The site on this translation elongation factor-like protein from a Nitrospinota bacterium poses a mixed chemical problem. Its strands expose aromatic and small nonpolar side chains, bordered by arginines and glutamate-rich loops. A binder has to cover the greasy surface without stranding the charges around it.

Target sequence: MGENFIGRVIHYFPRVGVAGIELEGPLATGSRIHISGYTTDLDQIVDSMEVENKSIECASSGDRVAIRVEDRVRENDAIYLVTEKELTAA

Starting 90-residue minibinder: GSEEEEEEEELLRDFVRNVLQYLREKNPSIAEKLSVEELVPAVKKYFREDPSPGMYFDIFLLLKKAADEGKSLEEFEKELEEWWKKAKKQ

Modelled complex:
């Protein structure tokens, strides 16, 4: 259970619903993330990630990737990897 | 033009405005020397193909880097061409 900080939003592209992010921890497609900022409180699944116009399944600390976001996010919003409480139920 | 060309042009102009607004907030003196009218032609030929989320972020990162380094529009255009050559080889 908990949230681990894994990166920040670099920029948001509103017409296409995309955020460019920079990672400081690992992220995989299918993971649940929480994007948090002064005006942002967004909880979603990462359906896909893209680097250099290619879909990828896993990204690491230091990577800059594009993800689709379900709502507006802002520059420097923090990104947390969300894990389930009581892992035996997950 | 066709309806598809008009929609592509509008998306391109929106993207350029979005990036310029970002740059003006970060580096007003540098961003003041760039305009939508100058940047749209510079990136237009790369937007002729349906851009993916990753292409938006890649071009944003290239433009941000050029602005941060004080590069001219001509220098940025050369970097765009080099980026495109690498992207096509993939």
């Amino acid at each position: 259970m908990g949230e681990n900080f894994i990166g920040r939003v670099i920029h948001y592209f509103p017409r296409v619903g995309v955020a460019g992010i920079e990672l400081e921890g690992p992220l995989a497609t299918g993971s649940r993330i929480h994007i948090s900022g002064y005006t942002t409180d967004l909880d979603q699944i990462v359906d896909s990630m893209e680097v250099e116009n290619k879909s990828i399944e896993c990204a690491s600390s230091g990577d800059r990737v594009a993800i689709r976001v379900e709502d507006r996010v802002r520059e420097n919003d923090a990104i947390y990897l969300v894990t389930e409480k009581e892992l035996t139920a997950a | 033009g066709s309806e598809e060309e008009e929609e592509e042009e509008e998306l391109l102009r929106d993207f350029v405005r979005n990036v310029l607004q970002y740059l003006r907030e970060k580096n007003p003196s540098i961003a003041e020397k760039l305009s939508v009218e100058e940047l749209v032609p510079a990136v237009k030929k790369y937007f002729r193909e349906d851009p993916s989320p990753g292409m938006y972020f890649d071009i944003f990162l290239l433009l941000k880097k050029a602005a941060d380094e004080g590069k001219s529009l001509e220098e940025f255009e050369k970097e765009l061409e080099e980026w495109w050559k690498k992207a096509k080889k993939q």

All structures here, and all gains, losses and ties, are computed rather than measured.

The binder docks mainly through two helices. From helix 4, Pro53, Tyr56, Phe57 and Phe60 cover the target's strands and nearby Val16. Helix 1 runs past target His11, Phe13 and Arg15. Each variant mutates the reference, meaning the best binder so far, initially the starting design.

## Positions 10 and 56

With tyrosine in place of Glu10 and arginine in place of Tyr56, predicted affinity decreases sharply. The binder can no longer be placed reliably. Glu10 only grazes target Arg15, whereas Tyr56 rests on target Val16, a nonpolar partner that probably suits a ring better than a charge.

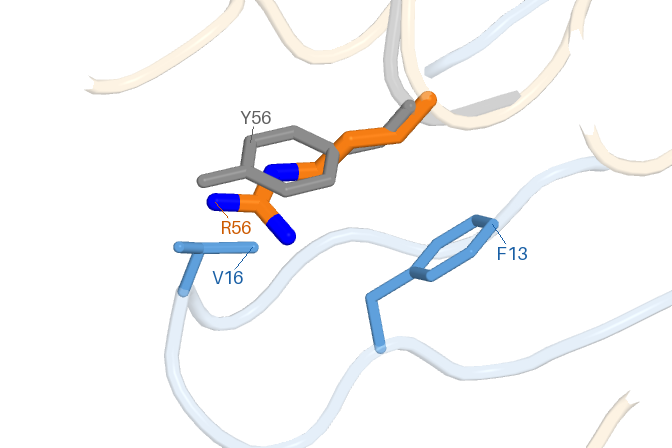
Arginine in place of Tyr56 near target Phe13 and Val16, with the old side chain gray, the new one orange and target residues blue. Dashes in these pictures mark polar contacts in a single prediction; the text counts only contacts that most of the models share.

## Positions 55 and 60

Glutamine in place of Met55, together with histidine in place of Phe60, is predicted to destabilize the complex greatly. The docking becomes uncertain. Met55 hardly reaches target Asn53, but Phe60 covers target Ile10, His11 and Phe13, so the smaller, more polar histidine is the likelier cause.

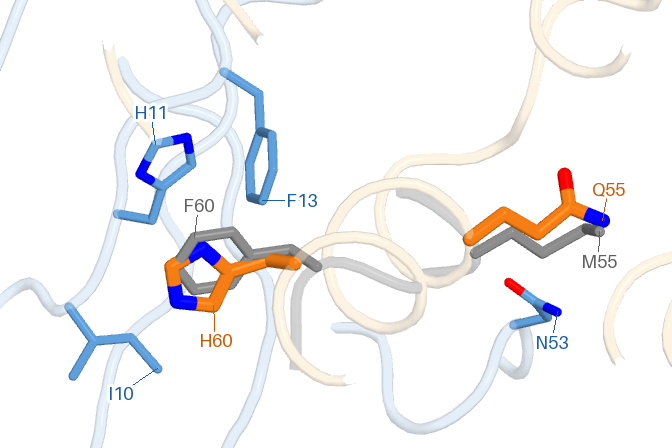
Histidine in place of Phe60 and glutamine in place of Met55, with target Ile10, His11, Phe13 and Asn53.

## Positions 11 and 90

Methionine in place of Leu11 and serine in place of Gln90 leave predicted affinity about the same. Methionine lies against target Arg15 as leucine does, while serine gives up the contact with target Lys54, which appears dispensable. The reference stays.

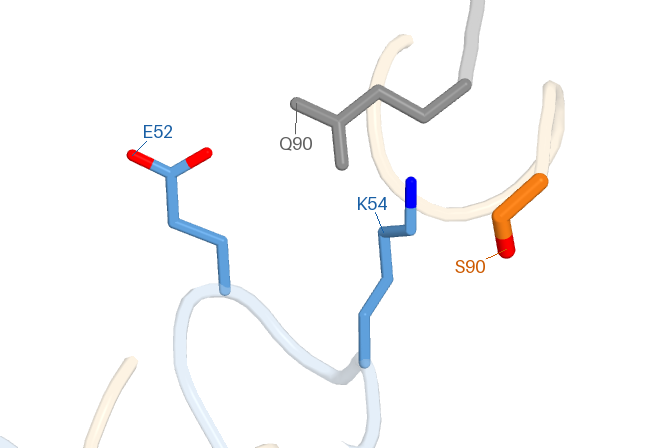
Serine in place of Gln90, near target Glu52 and Lys54.

## Positions 10 and 11

Given tyrosine in place of Glu10 and glutamate in place of Leu11, predicted affinity decreases. Tyr10 still only brushes target Arg15. Glu11 leans on that arginine without forming a salt bridge, and binder Asn18 loses its hydrogen bond to target His11. Since this variant docks with Tyr10, suspicion for the first variant's uncertain docking falls on Arg56.

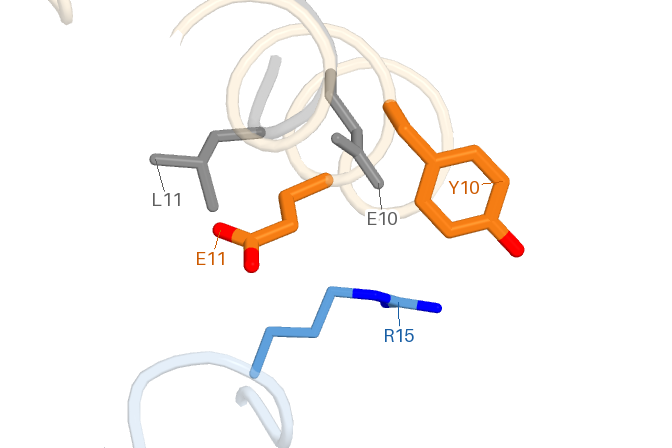
Glutamate in place of Leu11 and tyrosine in place of Glu10, beside target Arg15.

## Positions 15 and 87

Tyrosine in place of Phe15 and valine in place of Ala87 are predicted to stabilize the complex. Tyr15 preserves the aromatic packing on target Phe13, and Val87 just reaches target Glu52 and Asn53, where alanine makes no lasting contact. These small differences do not clearly explain the gain. Both mutations enter the reference.

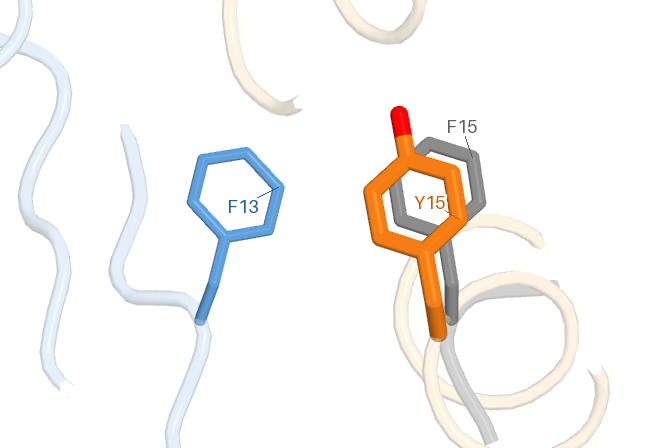
Tyrosine in place of Phe15, beside target Phe13.

## Positions 18, 52 and 57

With aspartate in place of Asn18, glycine in place of Ser52 and leucine in place of Phe57, predicted affinity holds roughly steady. Asp18 keeps the hydrogen bond to target His11, while Gly52 gives up serine's bonds to target Glu50 and Asn53. Leu57 retains target Phe13, Gly20, Val65 and Ala66 but misses Ile10 and Arg64. The reference is unchanged.

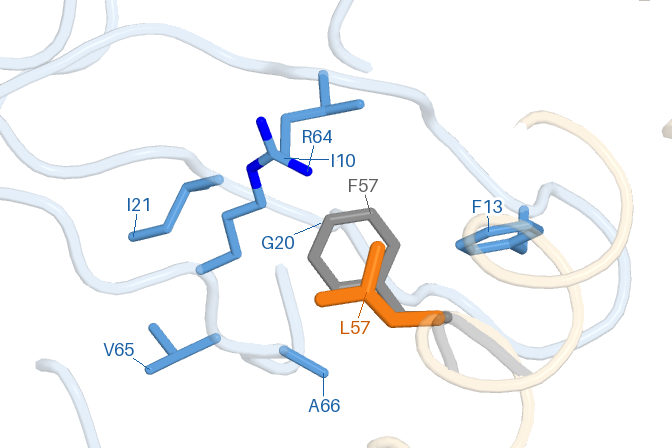
Leucine in place of Phe57, among target Ile10, Phe13, Gly20, Arg64, Val65 and Ala66.

## Positions 18 and 57

Aspartate in place of Asn18 and leucine in place of Phe57 decrease predicted affinity. Asp18 still bonds to target His11, but Leu57 now misses target Phe13 too. This variant differs from the previous one only in keeping Ser52, so glycine appears preferable there in this background, despite serine's hydrogen bonds.

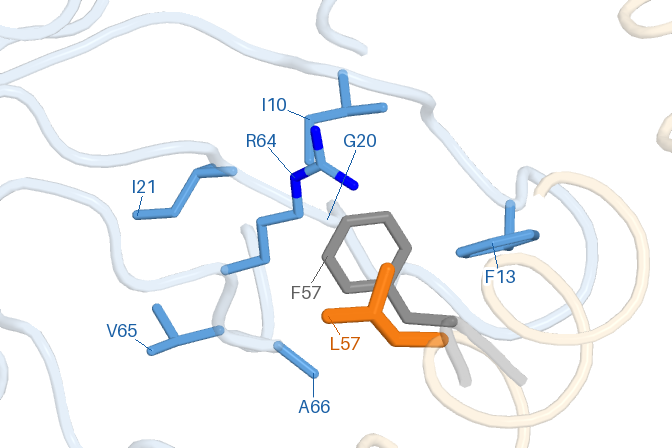
Leucine in place of Phe57, with target Phe13, Gly20, Val65 and Ala66.

## Positions 58 and 60

Predicted affinity decreases steeply with asparagine in place of Asp58 and isoleucine in place of Phe60. No dependable binding geometry emerges. Asp58 hydrogen-bonds to the backbone of target Glu52, and asparagine may do this less well. Isoleucine is nonpolar, but lacks the flat face that Phe60 offers target His11 and Phe13.

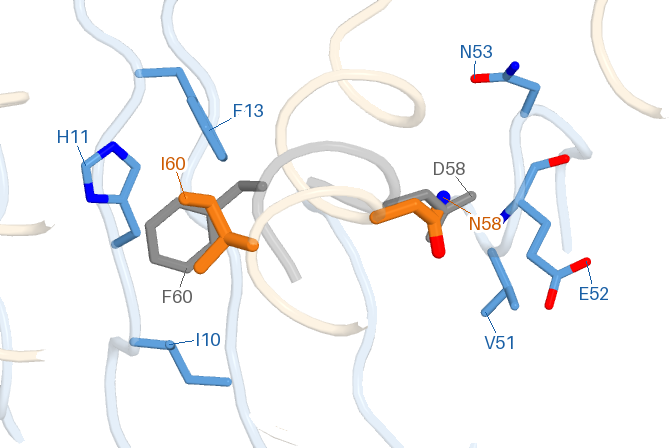
Asparagine in place of Asp58 and isoleucine in place of Phe60, with target His11, Phe13 and Glu52.

## Positions 18 and 57 again

Tryptophan in place of Asn18 and valine in place of Phe57 are predicted to destabilize the complex severely. The binder's position becomes doubtful. Tryptophan may crowd target His11, asparagine's hydrogen-bond partner, and valine may be too short to fill the space over target Gly20 and Ala66.

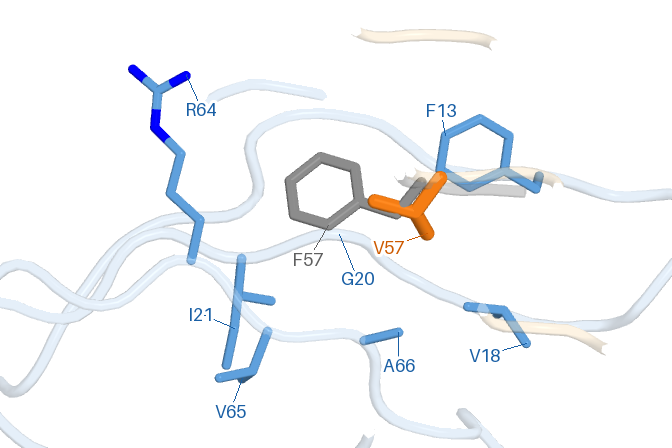
Valine in place of Phe57, near target Phe13, Gly20, Val65 and Ala66.

## Positions 53 and 56

With leucine in place of Pro53 and methionine in place of Tyr56, there is a large decrease in predicted affinity. Leu53 keeps proline's contacts with target Val18, Glu50 and Arg68, even adding a backbone hydrogen bond to Glu50. Met56 retains target Val16 but loses Phe13. That loss may matter, as may removing a rigid proline from the helix's start.

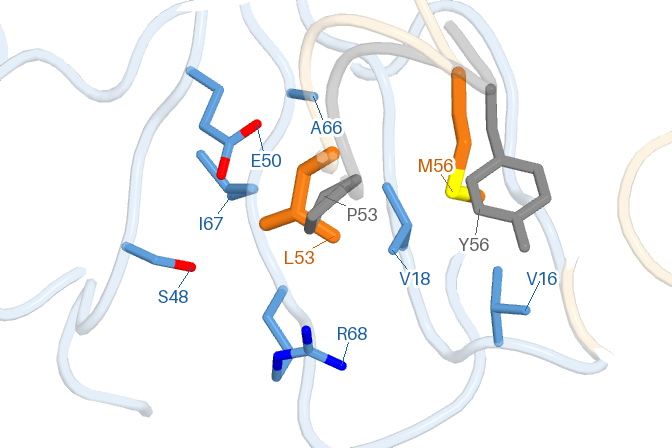
Leucine in place of Pro53 and methionine in place of Tyr56, with target Val16, Val18, Glu50 and Arg68.

## Positions 53 and 54

Valine in place of Pro53 plus lysine in place of Gly54 is predicted to destabilize the complex markedly. The docking is unresolved. In the reference, Pro53 nestles against target Val18 and Arg68 while the Gly54 backbone bonds to target Glu50. Such a close approach may leave little room for branched or long side chains.

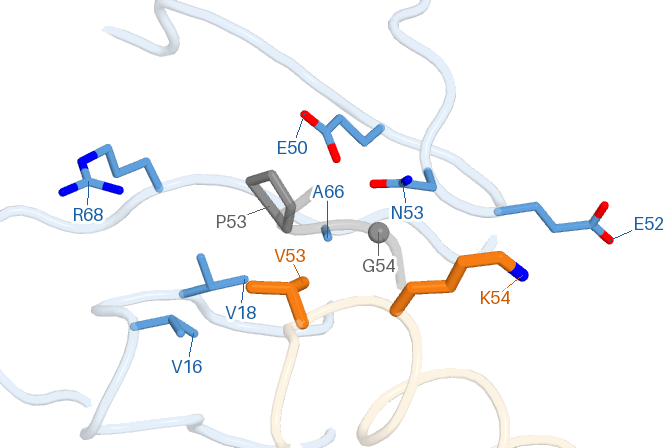
Valine in place of Pro53 and lysine in place of Gly54, with target Val18, Glu50 and Arg68.

## Positions 52 and 62

With glycine in place of Ser52 and arginine in place of Leu62, predicted affinity increases. Glycine again surrenders the hydrogen bonds to target Glu50 and Asn53. Unlike leucine, Arg62 engages the target, forming a salt bridge with Glu52, and binder Trp83 now lies against that glutamate. Charge pairing plausibly helps, though glycine may contribute too. This becomes the reference.

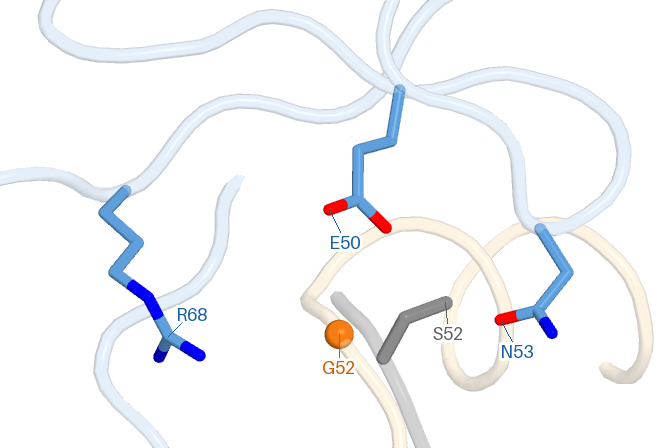
Glycine in place of Ser52, near target Glu50, Asn53 and Arg68.

## Positions 54 and 60

Proline in place of Gly54 and leucine in place of Phe60 greatly decrease predicted affinity. The complex has no trustworthy arrangement. Proline lacks the backbone NH that glycine can donate to target Glu50, and leucine removes the ring lying on target His11 and Phe13.

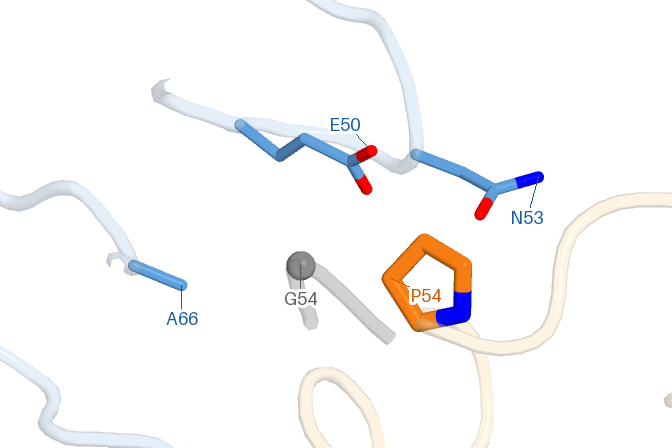
Proline in place of Gly54, laid onto the earlier design's pose, with target Glu50, Asn53 and Ala66.

## Positions 18 and 60

Lysine in place of Asn18 and asparagine in place of Phe60 are predicted to destabilize the complex heavily. Placement is again unreliable. Both mutations affect partners of target His11: a long cation replaces a short hydrogen-bonding group, and a polar amide replaces a nonpolar ring.

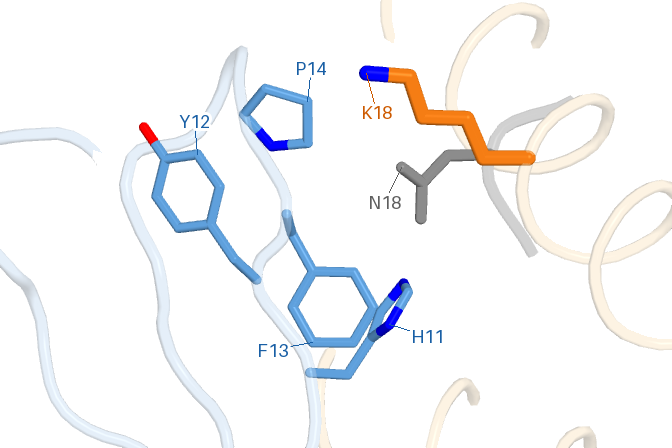
Lysine in place of Asn18, laid onto the earlier design's pose, with target His11, Tyr12, Phe13 and Pro14.

## Positions 56 and 60

Predicted affinity decreases drastically with glutamine in place of Tyr56 and threonine in place of Phe60. No convincing docked structure results. Both original rings press on target Phe13, and smaller polar side chains probably leave it poorly covered.

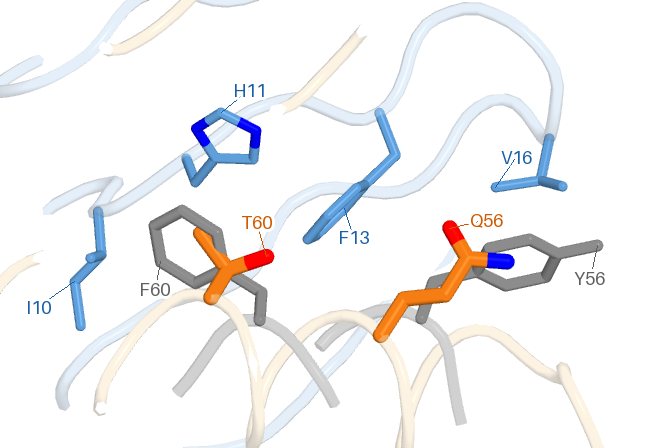
Threonine in place of Phe60 and glutamine in place of Tyr56, with target His11, Phe13 and Val16.

## Positions 56 and 62

Glycine in place of Tyr56, with alanine in place of Arg62, is predicted to destabilize the complex greatly. The binder's location is uncertain. Glycine offers target Phe13 and Val16 no side chain and can loosen a helix, while alanine cannot pair with target Glu52.

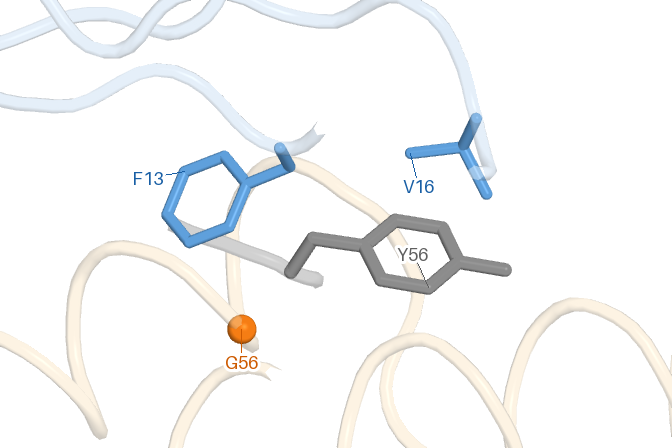
Glycine in place of Tyr56, near target Phe13 and Val16.

## Positions 56 and 57

With proline in place of Tyr56 and leucine in place of Phe57, predicted affinity decreases sharply. Pro56 touches target Phe13 but loses Val16, and Leu57 loses target Ile10 and Arg64. Binder Pro53 and Met55 also slip off target Val18 and Asn53, respectively, suggesting that the new proline distorts the helix.

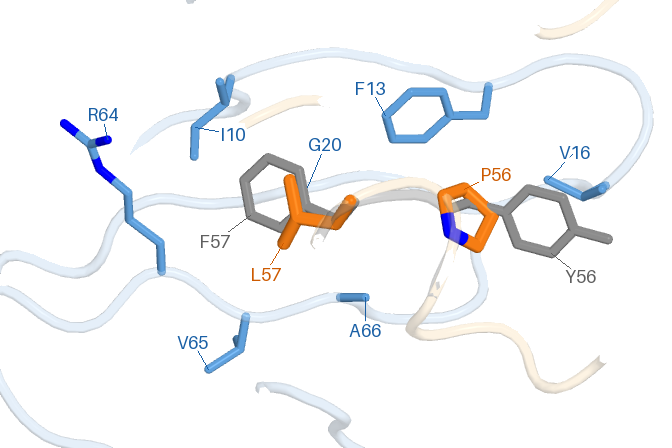
Leucine in place of Phe57 and proline in place of Tyr56, with target Phe13, Val16, Gly20 and Ala66.

## Positions 8, 14 and 57

Leucine in place of Glu8, alanine in place of Asp14 and leucine in place of Phe57 together increase predicted affinity. Position 8 stays off the target. Ala14 touches target Arg15 but forfeits aspartate's salt bridge, and Leu57 keeps only target Gly20, Val65 and Ala66. Binder Val87 settles onto target Asn53 as Met55 leaves it. The contacts do not explain the gain, though alanine and leucine generally favor helices. All three mutations join the reference.

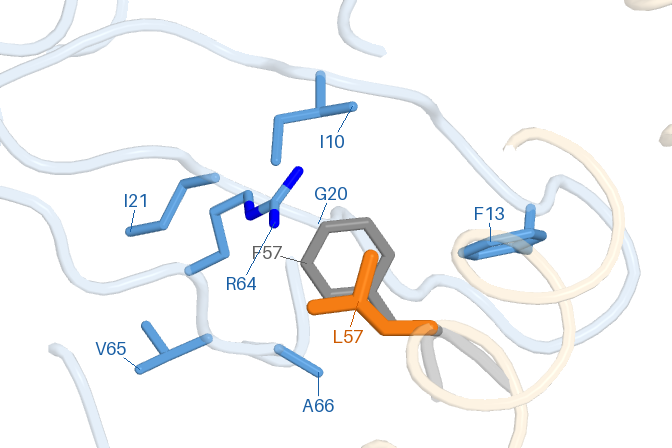
Leucine in place of Phe57, shown with target Ile10, Phe13, Gly20, Val65 and Ala66.

## Positions 19 and 62

Isoleucine in place of Val19 and lysine in place of Arg62 make little difference to predicted affinity. Ile19 loses valine's glancing contact with target Phe13. Lys62 preserves the salt bridge to target Glu52, suggesting that either cation serves. The reference stands.

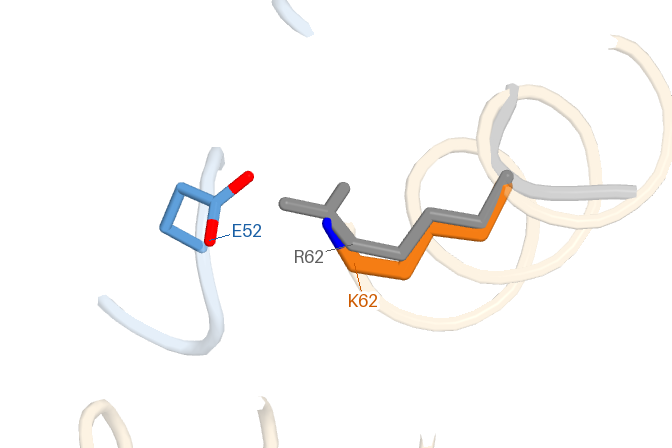
Lysine in place of Arg62, beside target Glu52.

## What the target wants

The best design overall carries Leu8, Ala14, Tyr15, Gly52, Leu57, Arg62 and Val87. Its predicted affinity is far above the starting design's, and its interface is modelled with confidence.

Final sequence: GSEEEEELEELLRAYVRNVLQYLREKNPSIAEKLSVEELVPAVKKYFREDPGPGMYLDIFLRLKKAADEGKSLEEFEKELEEWWKKVKKQ

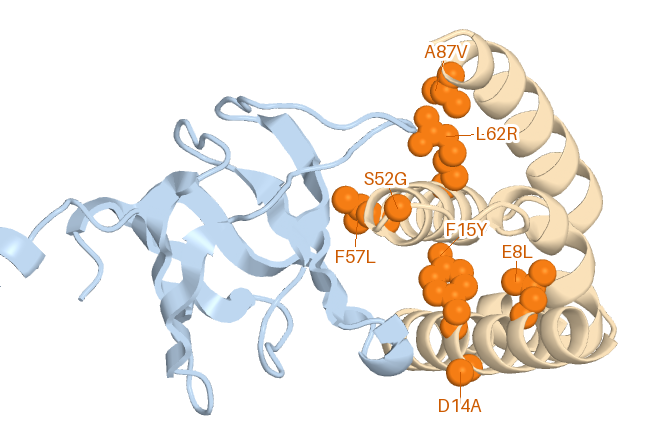
The final complex, with the target pale blue, the binder pale orange and side chains that differ from the start as orange spheres.

The predictions favor aromatic rings at binder positions 15, 56 and 60, gathered around target Phe13 and extending to Val16 and His11. Position 57 suits phenylalanine or, depending on the background, leucine over target Gly20, Val65 and Ala66. The compact binder segment Gly52, Pro53 and Gly54 suits the approach to target Glu50.

At the edges, they favor a short hydrogen-bonding side chain at binder position 18 for target His11, and arginine or lysine at 62 for target Glu52, with binder Asp58 bonding to that loop's backbone.

They argue against replacing binder Tyr56 or Phe60 with nonaromatic or more polar residues, and against altering Pro53 or Gly54. Every such variant is predicted to bind far more weakly, although each carries a second mutation, so these lessons rest on recurring patterns.